Biochemist: The target is a Knr4/Smi1-like domain-containing protein from Burkholderiaceae, possibly just one domain of it.

Its sequence is: MTFNRWFETQFGCPVPVGLTEYLTEHPSGAENGYGPRLWTAEAIQEETDDRQFASNGVCIIGASDSLSHILLRARDGRVFIVDSRDPRSVDAWFSDLGTMISLLNLE

The starting minibinder, 77 residues long, is: SMVGKIEAFLNFVRGQIVKALGKQEFETEEELKRIIRTIARHLLIRQGLVTPETVDDYSDAIEAFVDEVARRVLKLQ

Here is the predicted structure of the unmutated complex.
């Protein structure tokens, strides 16, 4: 199943522009060599399904270190850095994925 | 000094952070400060100036930066 079809099936909305741009520009993912890493479309889909995050309206798009996850909210494309054991414990959020990539200097 | 290097780097990235966060809404000043602190800690570790284990040794410099950025962001609101 393509990422776009999977996303629309899971969330009932189109893929946010920031996520589409990320996947186009970073087909193999993005990282900064220490800590933050954003995943491939396949990994995002697999990890979101395995953790059942779609029931909360989010997908997991990466990890910032061993104790933090990076989540994207499907309805508006906001991204969150959260505690891996409690996704309601938000350390930071950004209005879109491109902003987070720029501020954390991911490539 | 390490504190001096940290402060110089944070001053270098300050404008970009203020510009980006000025486009977001925040419920409280503490929410904003938490976000700024998270960004600063990630960037300092990425730059190699601290580790996750040493970053708290420089909390005074980091908090001064957090306070300054928050002030500038709130001026844009």
């Amino acid at each position: 199943m393509t990422f776009n079809r999977w996303f629309e099936t899971q969330f009932g909305c189109p893929v946010p522009v920031g996520l589409t741009e990320y996947l186009t520009e970073h087909p193999s993912g993005a990282e900064n060599g220490y800590g933050p890493r954003l995943w491939t479309a396949e990994a995002i889909q697999e990890e979101t399904d395995d953790r059942q995050f779609a029931s909360n309206g989010v997908c997991i798009i990466g990890a910032s270190d061993s104790l933090s996850h990076i989540l994207l909210r499907a309805r508006d494309g906001r991204v969150f850095i959260v505690d891996s054991r409690d996704p309601r414990s938000v350390d930071a959020w950004f209005s879109d994925l491109g902003t987070m990539i720029s501020l954390l200097n991911l490539e | 000094s390490m504190v001096g290097k940290i402060e110089a780097f944070l001053n270098f990235v300050r404008g970009q952070i203020v510009k980006a966060l000025g486009k977001q809404e925040f419920e409280t000043e503490e929410e904003l400060k938490r976000i700024i602190r998270t960004i600063a800690r990630h960037l300092l570790i990425r730059q190699g100036l601290v580790t996750p284990e040493t970053v708290d040794d420089y909390s005074d410099a980091i908090e001064a930066f957090v306070d300054e950025v928050a002030r500038r962001v709130l001026k844009l609101q």

Where do they meet?

Structural biologist: The site spans the target's strand from D91 to F94, a helix carrying S102 to L104, the tail ending at E107, and a loop around Y34. The binder faces it with two helices and adjoining loops. All structures and outcomes here are computed, with nothing measured at the bench.

Biochemist: Each candidate is built on the best design so far, the incumbent. Does Q16->K show enhanced affinity over the start?

Structural biologist: Yes, predicted affinity is greatly enhanced, and this becomes the incumbent. In the binder's first helix, Q16 only grazes target S102 and L103. Lysine rests against both and hydrogen-bonds to the side chain and backbone of S102, probably helped by its longer reach.

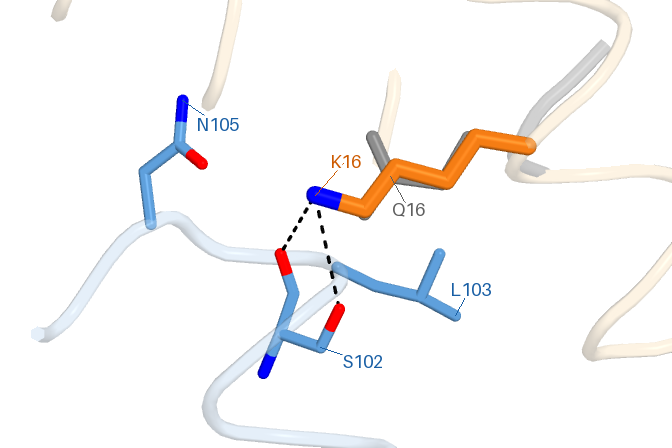
Q16->K with target S102, L103 and N105; close-ups show the old side chain in gray, the new in orange and target residues in blue. The close-ups each come from a single predicted structure, whose polar contacts are dashed; a bond that most other predictions lack is treated as absent in the text.

Biochemist: Can I35->F with I39->F be regarded as beneficial for engaging the target?

Structural biologist: No, the pair is predicted to be severely detrimental. From the binder's second helix, I35 contacts target A92 and W93, while I39 meets target F94 and L104. With phenylalanines there, no reliable binding arrangement emerges. Crowding is plausible, but I cannot blame either replacement alone.

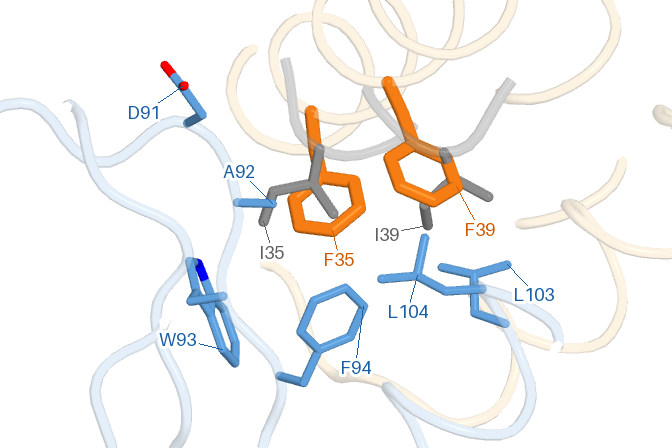
I35->F and I39->F with target A92, W93, F94, L103 and L104.

Biochemist: Rank I45->V against the incumbent. Which binds more strongly?

Structural biologist: Neither; they look equivalent in the prediction, so I45 stays. Both side chains lean from the second helix onto target Y34, suggesting that isoleucine's extra carbon adds little.

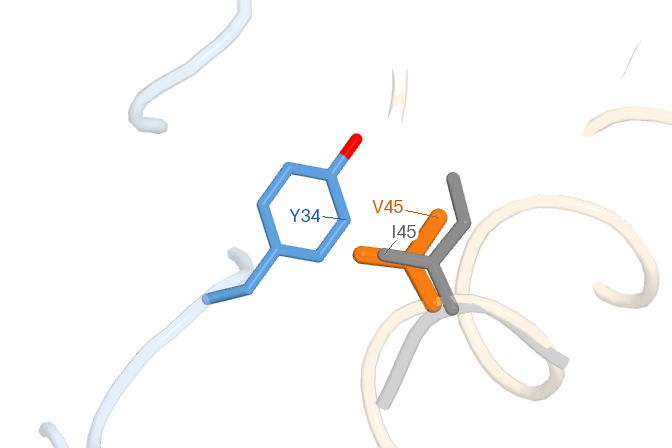
I45->V beside target Y34.

Biochemist: Would you label I35->Y with H42->I a gain, a loss or neutral?

Structural biologist: A large predicted loss. Tyrosine spreads across target V90 to W93 and hydrogen-bonds to W93, while binder E31 loses its bond to that residue. Further along the second helix, isoleucine keeps histidine's contacts with target P36 and L104 but cannot keep its hydrogen bond to the L104 backbone. Either replacement could be responsible.

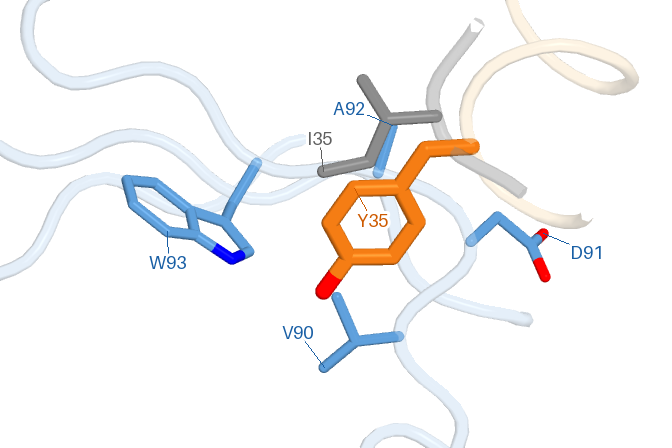
I35->Y with target V90, D91, A92 and W93.

Biochemist: If I45->M goes into the binder, is the complex more or less stable?

Structural biologist: Less stable, as modelled. Methionine still touches target Y34, while binder K16 loses contact with target L103 and binder R46 loses a bond to the target's N105 backbone. Since valine is tolerated, a compact, branched side chain may suit this spot better than a long, flexible one.

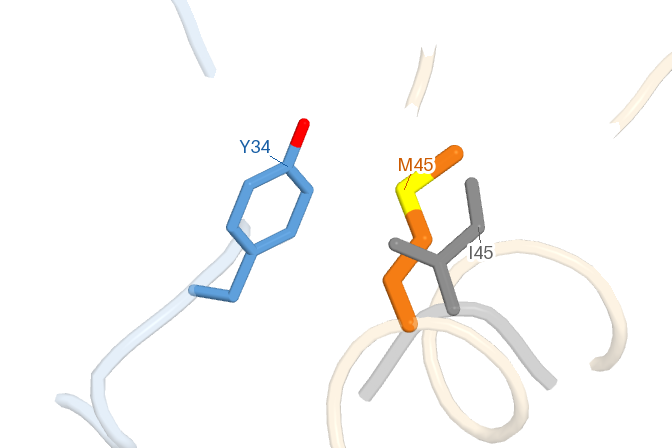
I45->M beside target Y34.

Biochemist: Say we engineer in E25->D. Gain, loss or no real change?

Structural biologist: No real change is expected, and E25 stays. Either acid in this binder loop only brushes target W93, so shortening the side chain presumably disturbs little.

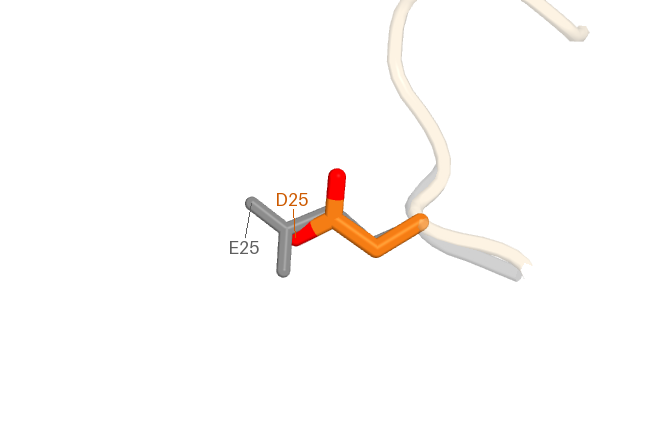
E25->D, with no target residue near enough to be drawn.

Biochemist: Does L43->N show enhanced affinity over the incumbent?

Structural biologist: Yes, computed affinity is greatly enhanced, and N43 joins K16 in the incumbent. In the second helix, leucine simply lies against target L104. Asparagine keeps that contact, adds target L106, and hydrogen-bonds to the backbone of target L103 and L106. Its amide appears to satisfy backbone groups that a hydrocarbon cannot. Binder F12, V13 and K16 also pick up the target's tail, although K16 gives up some contact with the target's helix.

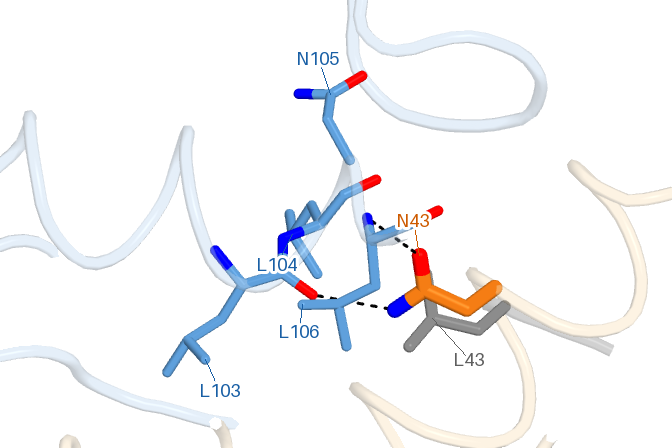
L43->N with target L103, L104, N105 and L106.

Biochemist: Can F12->L be regarded as beneficial?

Structural biologist: No, it is predicted to be inconsequential and is not kept. F12, in the first helix, rests against target E107, which leucine hardly reaches. That contact seems dispensable.

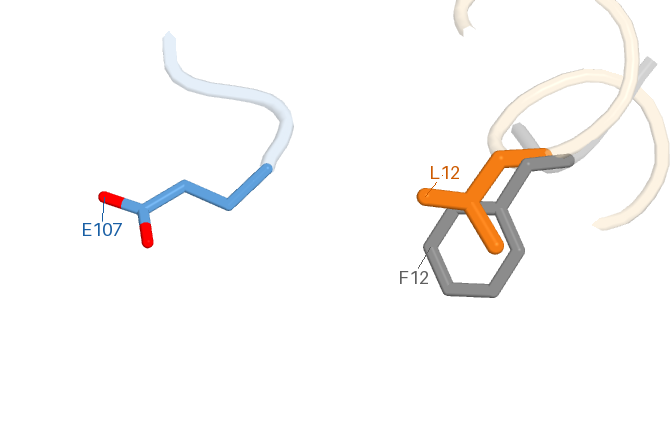
F12->L near target E107.

Biochemist: Which binds more strongly, the H42->M candidate or the incumbent?

Structural biologist: The incumbent, by a wide predicted margin. Here histidine hydrogen-bonds to the backbone of target Y34 and L104. Methionine nestles against target P36, I81 and L104 but makes neither bond. Nonpolar contact appears a poor substitute, which also fits the earlier candidate containing H42->I.

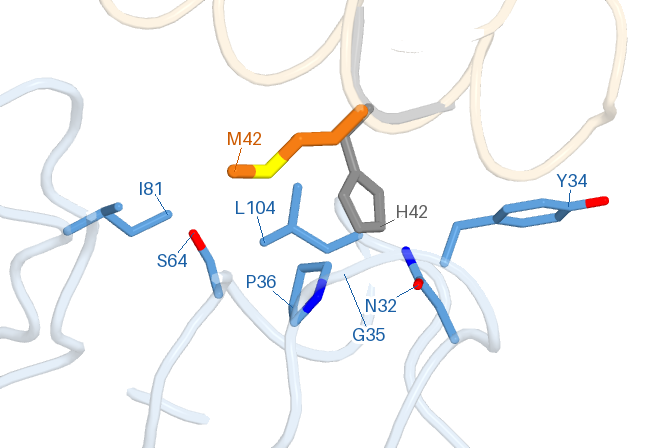
H42->M with target Y34, G35, P36, I81 and L104.

Biochemist: Label K16->G for binding: gain, loss or neutral?

Structural biologist: A large loss, by prediction. Lysine hydrogen-bonds to target S102 and lies against L106, whereas glycine makes no lasting contact. Binder F12, V13 and I17 also lose touch with the target's tail. Besides removing the side chain, glycine may loosen the first helix.

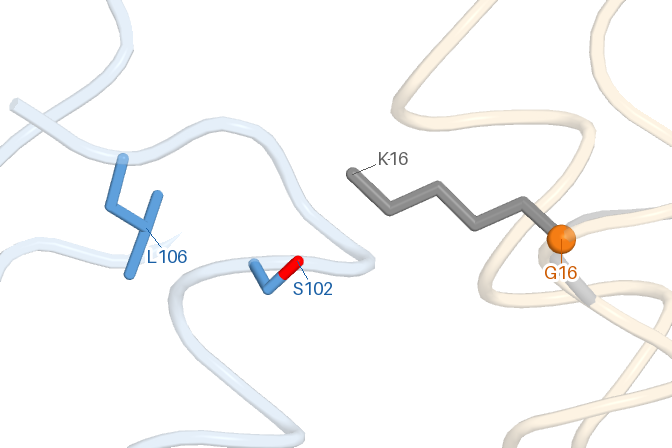
K16->G with target S102 and L106.

Biochemist: With F26->K, would the complex be more or less stable?

Structural biologist: It is expected to be less stable. F26 reaches from a binder loop to target W93, and lysine holds no consistent contact. A new salt bridge between binder E25 and target R78 apparently fails to make up for the lost aromatic pairing.

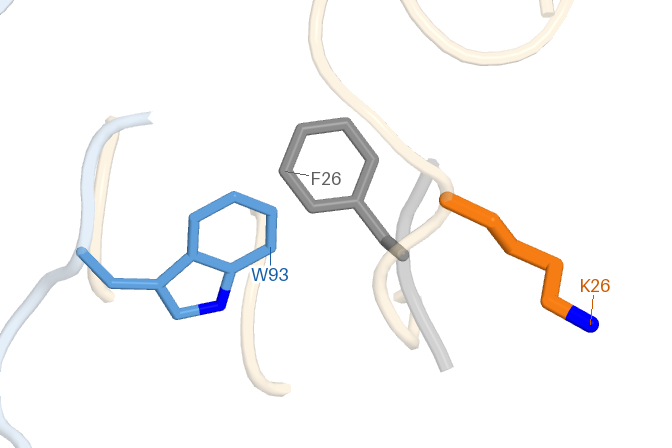
F26->K near target W93.

Biochemist: Suppose we introduce L21->I. Gain, loss or no real change?

Structural biologist: No real change in computed binding, so L21 stays. Both isomers contact target L103 from the first helix. Isoleucine also reaches target F94, but an added contact need not bring a benefit.

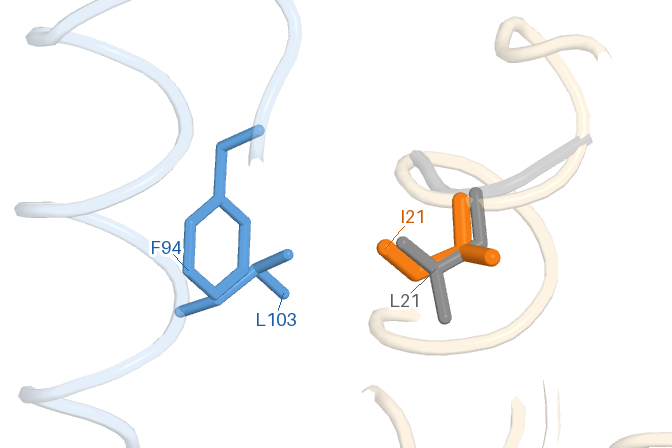
L21->I with target F94 and L103.

Biochemist: Does F12->K with E31->Q enhance affinity?

Structural biologist: No, predicted affinity is comparable, and the incumbent stands. Lysine largely gives up phenylalanine's contact with target E107, while binder F9 gains contact with the target's tail. In the second helix, glutamine still touches target W93 but loses glutamate's hydrogen bond to it. These effects may be small, or they may cancel.

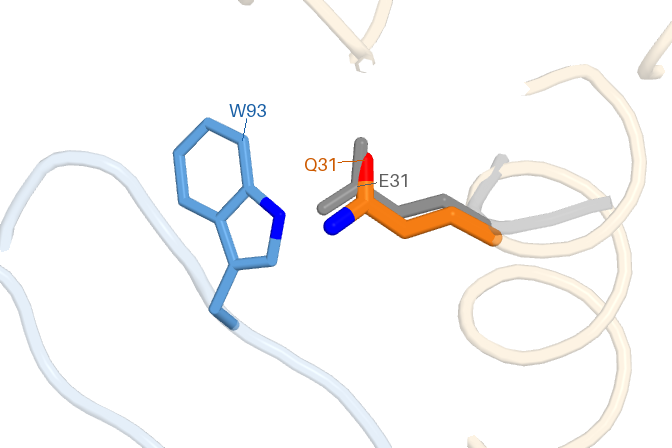
E31->Q beside target W93.

Biochemist: Is I17->L with I39->Y beneficial for engagement?

Structural biologist: No, it is modelled as severely detrimental. In the incumbent, I17 of the first helix touches target L106, and binder I39 sits against target F94 and L103. The candidate cannot be placed on the target with confidence, so its contacts are unknown. An aromatic ring at binder position 39 is again suspect, but again it comes with another replacement.

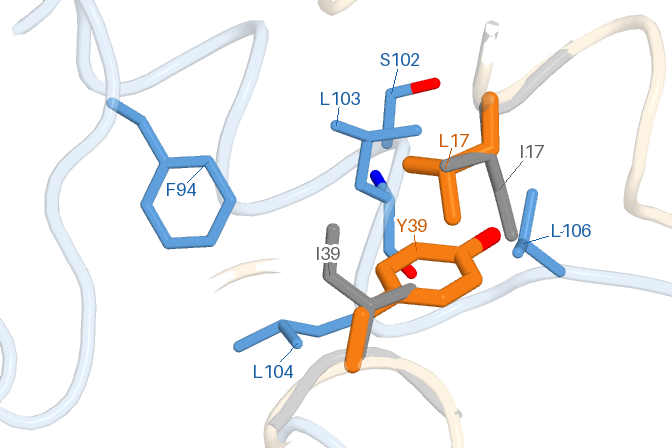
I39->Y and I17->L laid onto the incumbent's pose, with target F94, S102, L103, L104 and L106.

Biochemist: How does K16->R with A20->L rank against the incumbent?

Structural biologist: The incumbent is predicted to bind more strongly. Arginine only skims target S102 and N105, losing lysine's hydrogen bond to S102 and its contact with target L106. One helical turn along, leucine touches target L103 just as alanine does. The lost lysine contacts could explain the drop, though leucine's bulk may contribute.

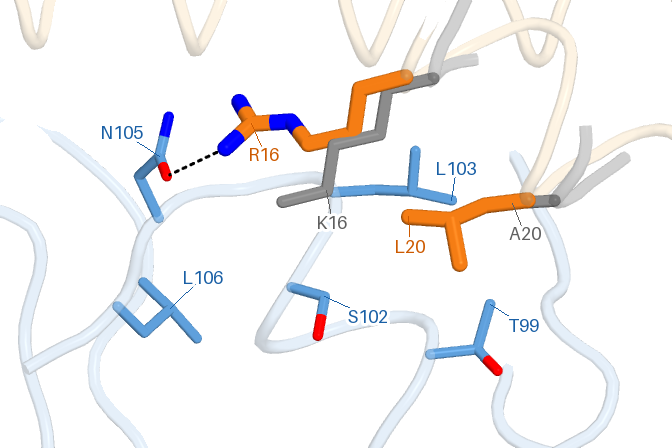
K16->R and A20->L with target T99, S102, L103, N105 and L106.

Biochemist: Is F12->K with I35->T a gain, a loss or neutral?

Structural biologist: A predicted gain, and both enter the incumbent. Threonine keeps isoleucine's contacts with target A92 and F94, and trades nonpolar contact with W93 for a hydrogen bond to its backbone. Binder Q24 also bonds to that backbone, and binder F9 meets target L106. Lysine again scarcely reaches target E107. A hydroxyl suited to the strand's backbone is the likelier explanation, but neither replacement is seen alone.

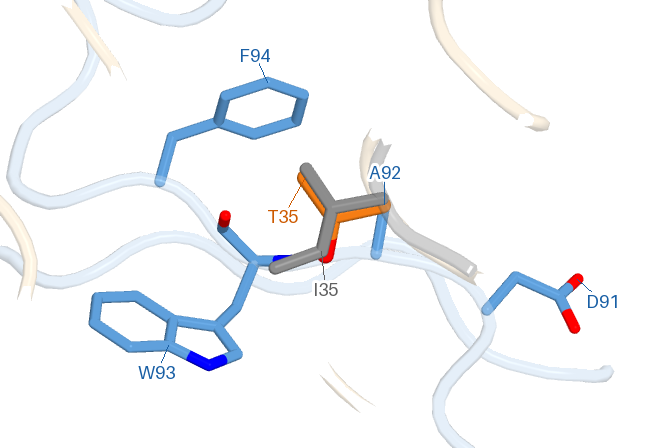
I35->T with target D91, A92, W93 and F94.

Biochemist: If I39->R goes in, is the complex more or less stable?

Structural biologist: Far less stable, according to the prediction. Isoleucine lies against target F94 and L103, and with arginine no trustworthy complex emerges. A long, charged side chain probably fits this nonpolar patch poorly. Excess size could also account for both candidates with aromatic rings here.

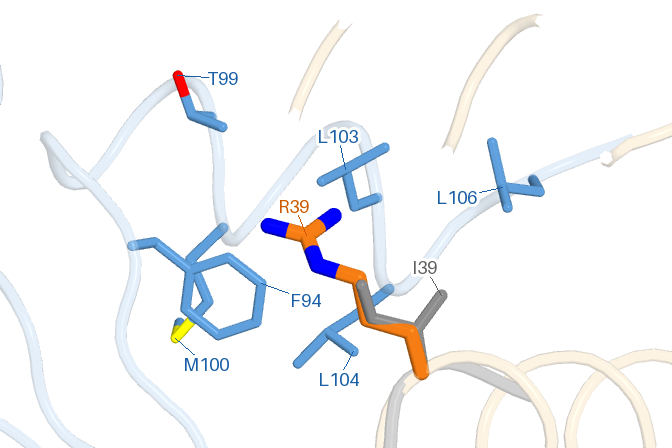
I39->R laid onto the incumbent's pose, with target F94, T99, M100, L103, L104 and L106.

Biochemist: Say we engineer in R46->Q. Gain, loss or no real change?

Structural biologist: No real change is predicted, so R46 stays. From the second helix, arginine forms a salt bridge with target E107 and hydrogen-bonds to target N105 and the L106 backbone. Glutamine merely touches target N32 and N105, while binder N43 gains a bond to N105. The contacts do not readily explain why this costs so little.

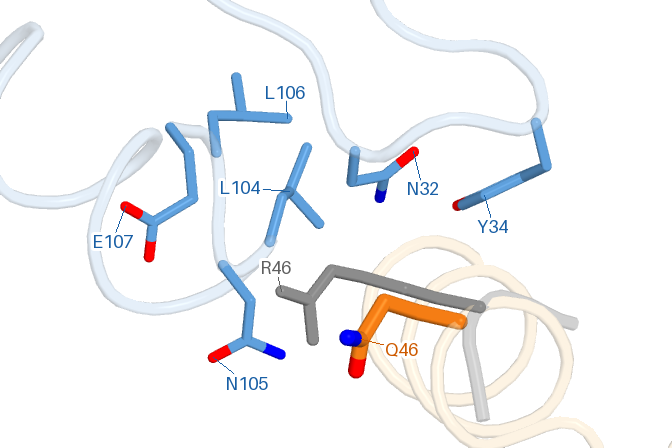
R46->Q with target N32, N105, L106 and E107.

Biochemist: Which design comes out best overall?

Structural biologist: The one carrying F12->K, Q16->K, I35->T and L43->N. It is predicted to bind far better than the start, and its interface is modelled with confidence.

Its sequence is: SMVGKIEAFLNKVRGKIVKALGKQEFETEEELKRTIRTIARHNLIRQGLVTPETVDDYSDAIEAFVDEVARRVLKLQ

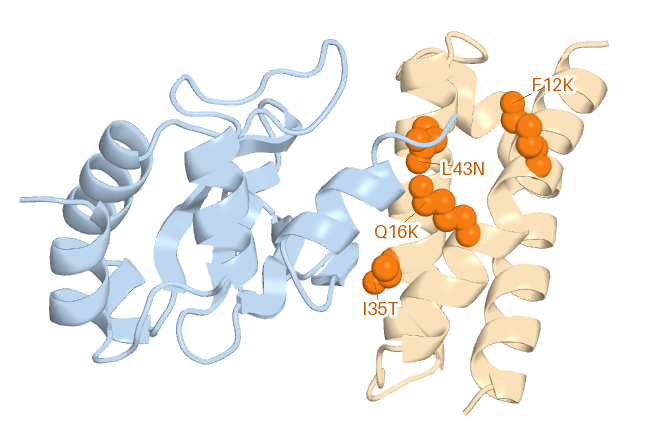
The final complex, with the target pale blue, the binder pale orange and side chains that differ from the start as orange spheres.

Biochemist: What does this target want from a binder?

Structural biologist: The predictions favor hydrogen bonds, many to the target's backbone, around a snug nonpolar patch. The clearest cases are binder K16 reaching target S102, binder H42 bonding to the backbone of target L104, and binder N43 bonding to that of target L103 and L106. A small hydroxyl-bearing residue, binder T35, also seems to suit the target's strand, though that evidence comes from a paired replacement.

For nonpolar contact, they favor binder I39 against target F94 and L103, aromatic binder F26 against target W93, and isoleucine or valine at binder position 45 against target Y34. Binder positions 12, 21, 25 and 46 appear to tolerate the replacements considered.

In the binder, the predictions argue against glycine at 16, lysine at 26, methionine at 45, a nonpolar substitute for histidine at 42, and arginine, or probably any bulky side chain, at 39.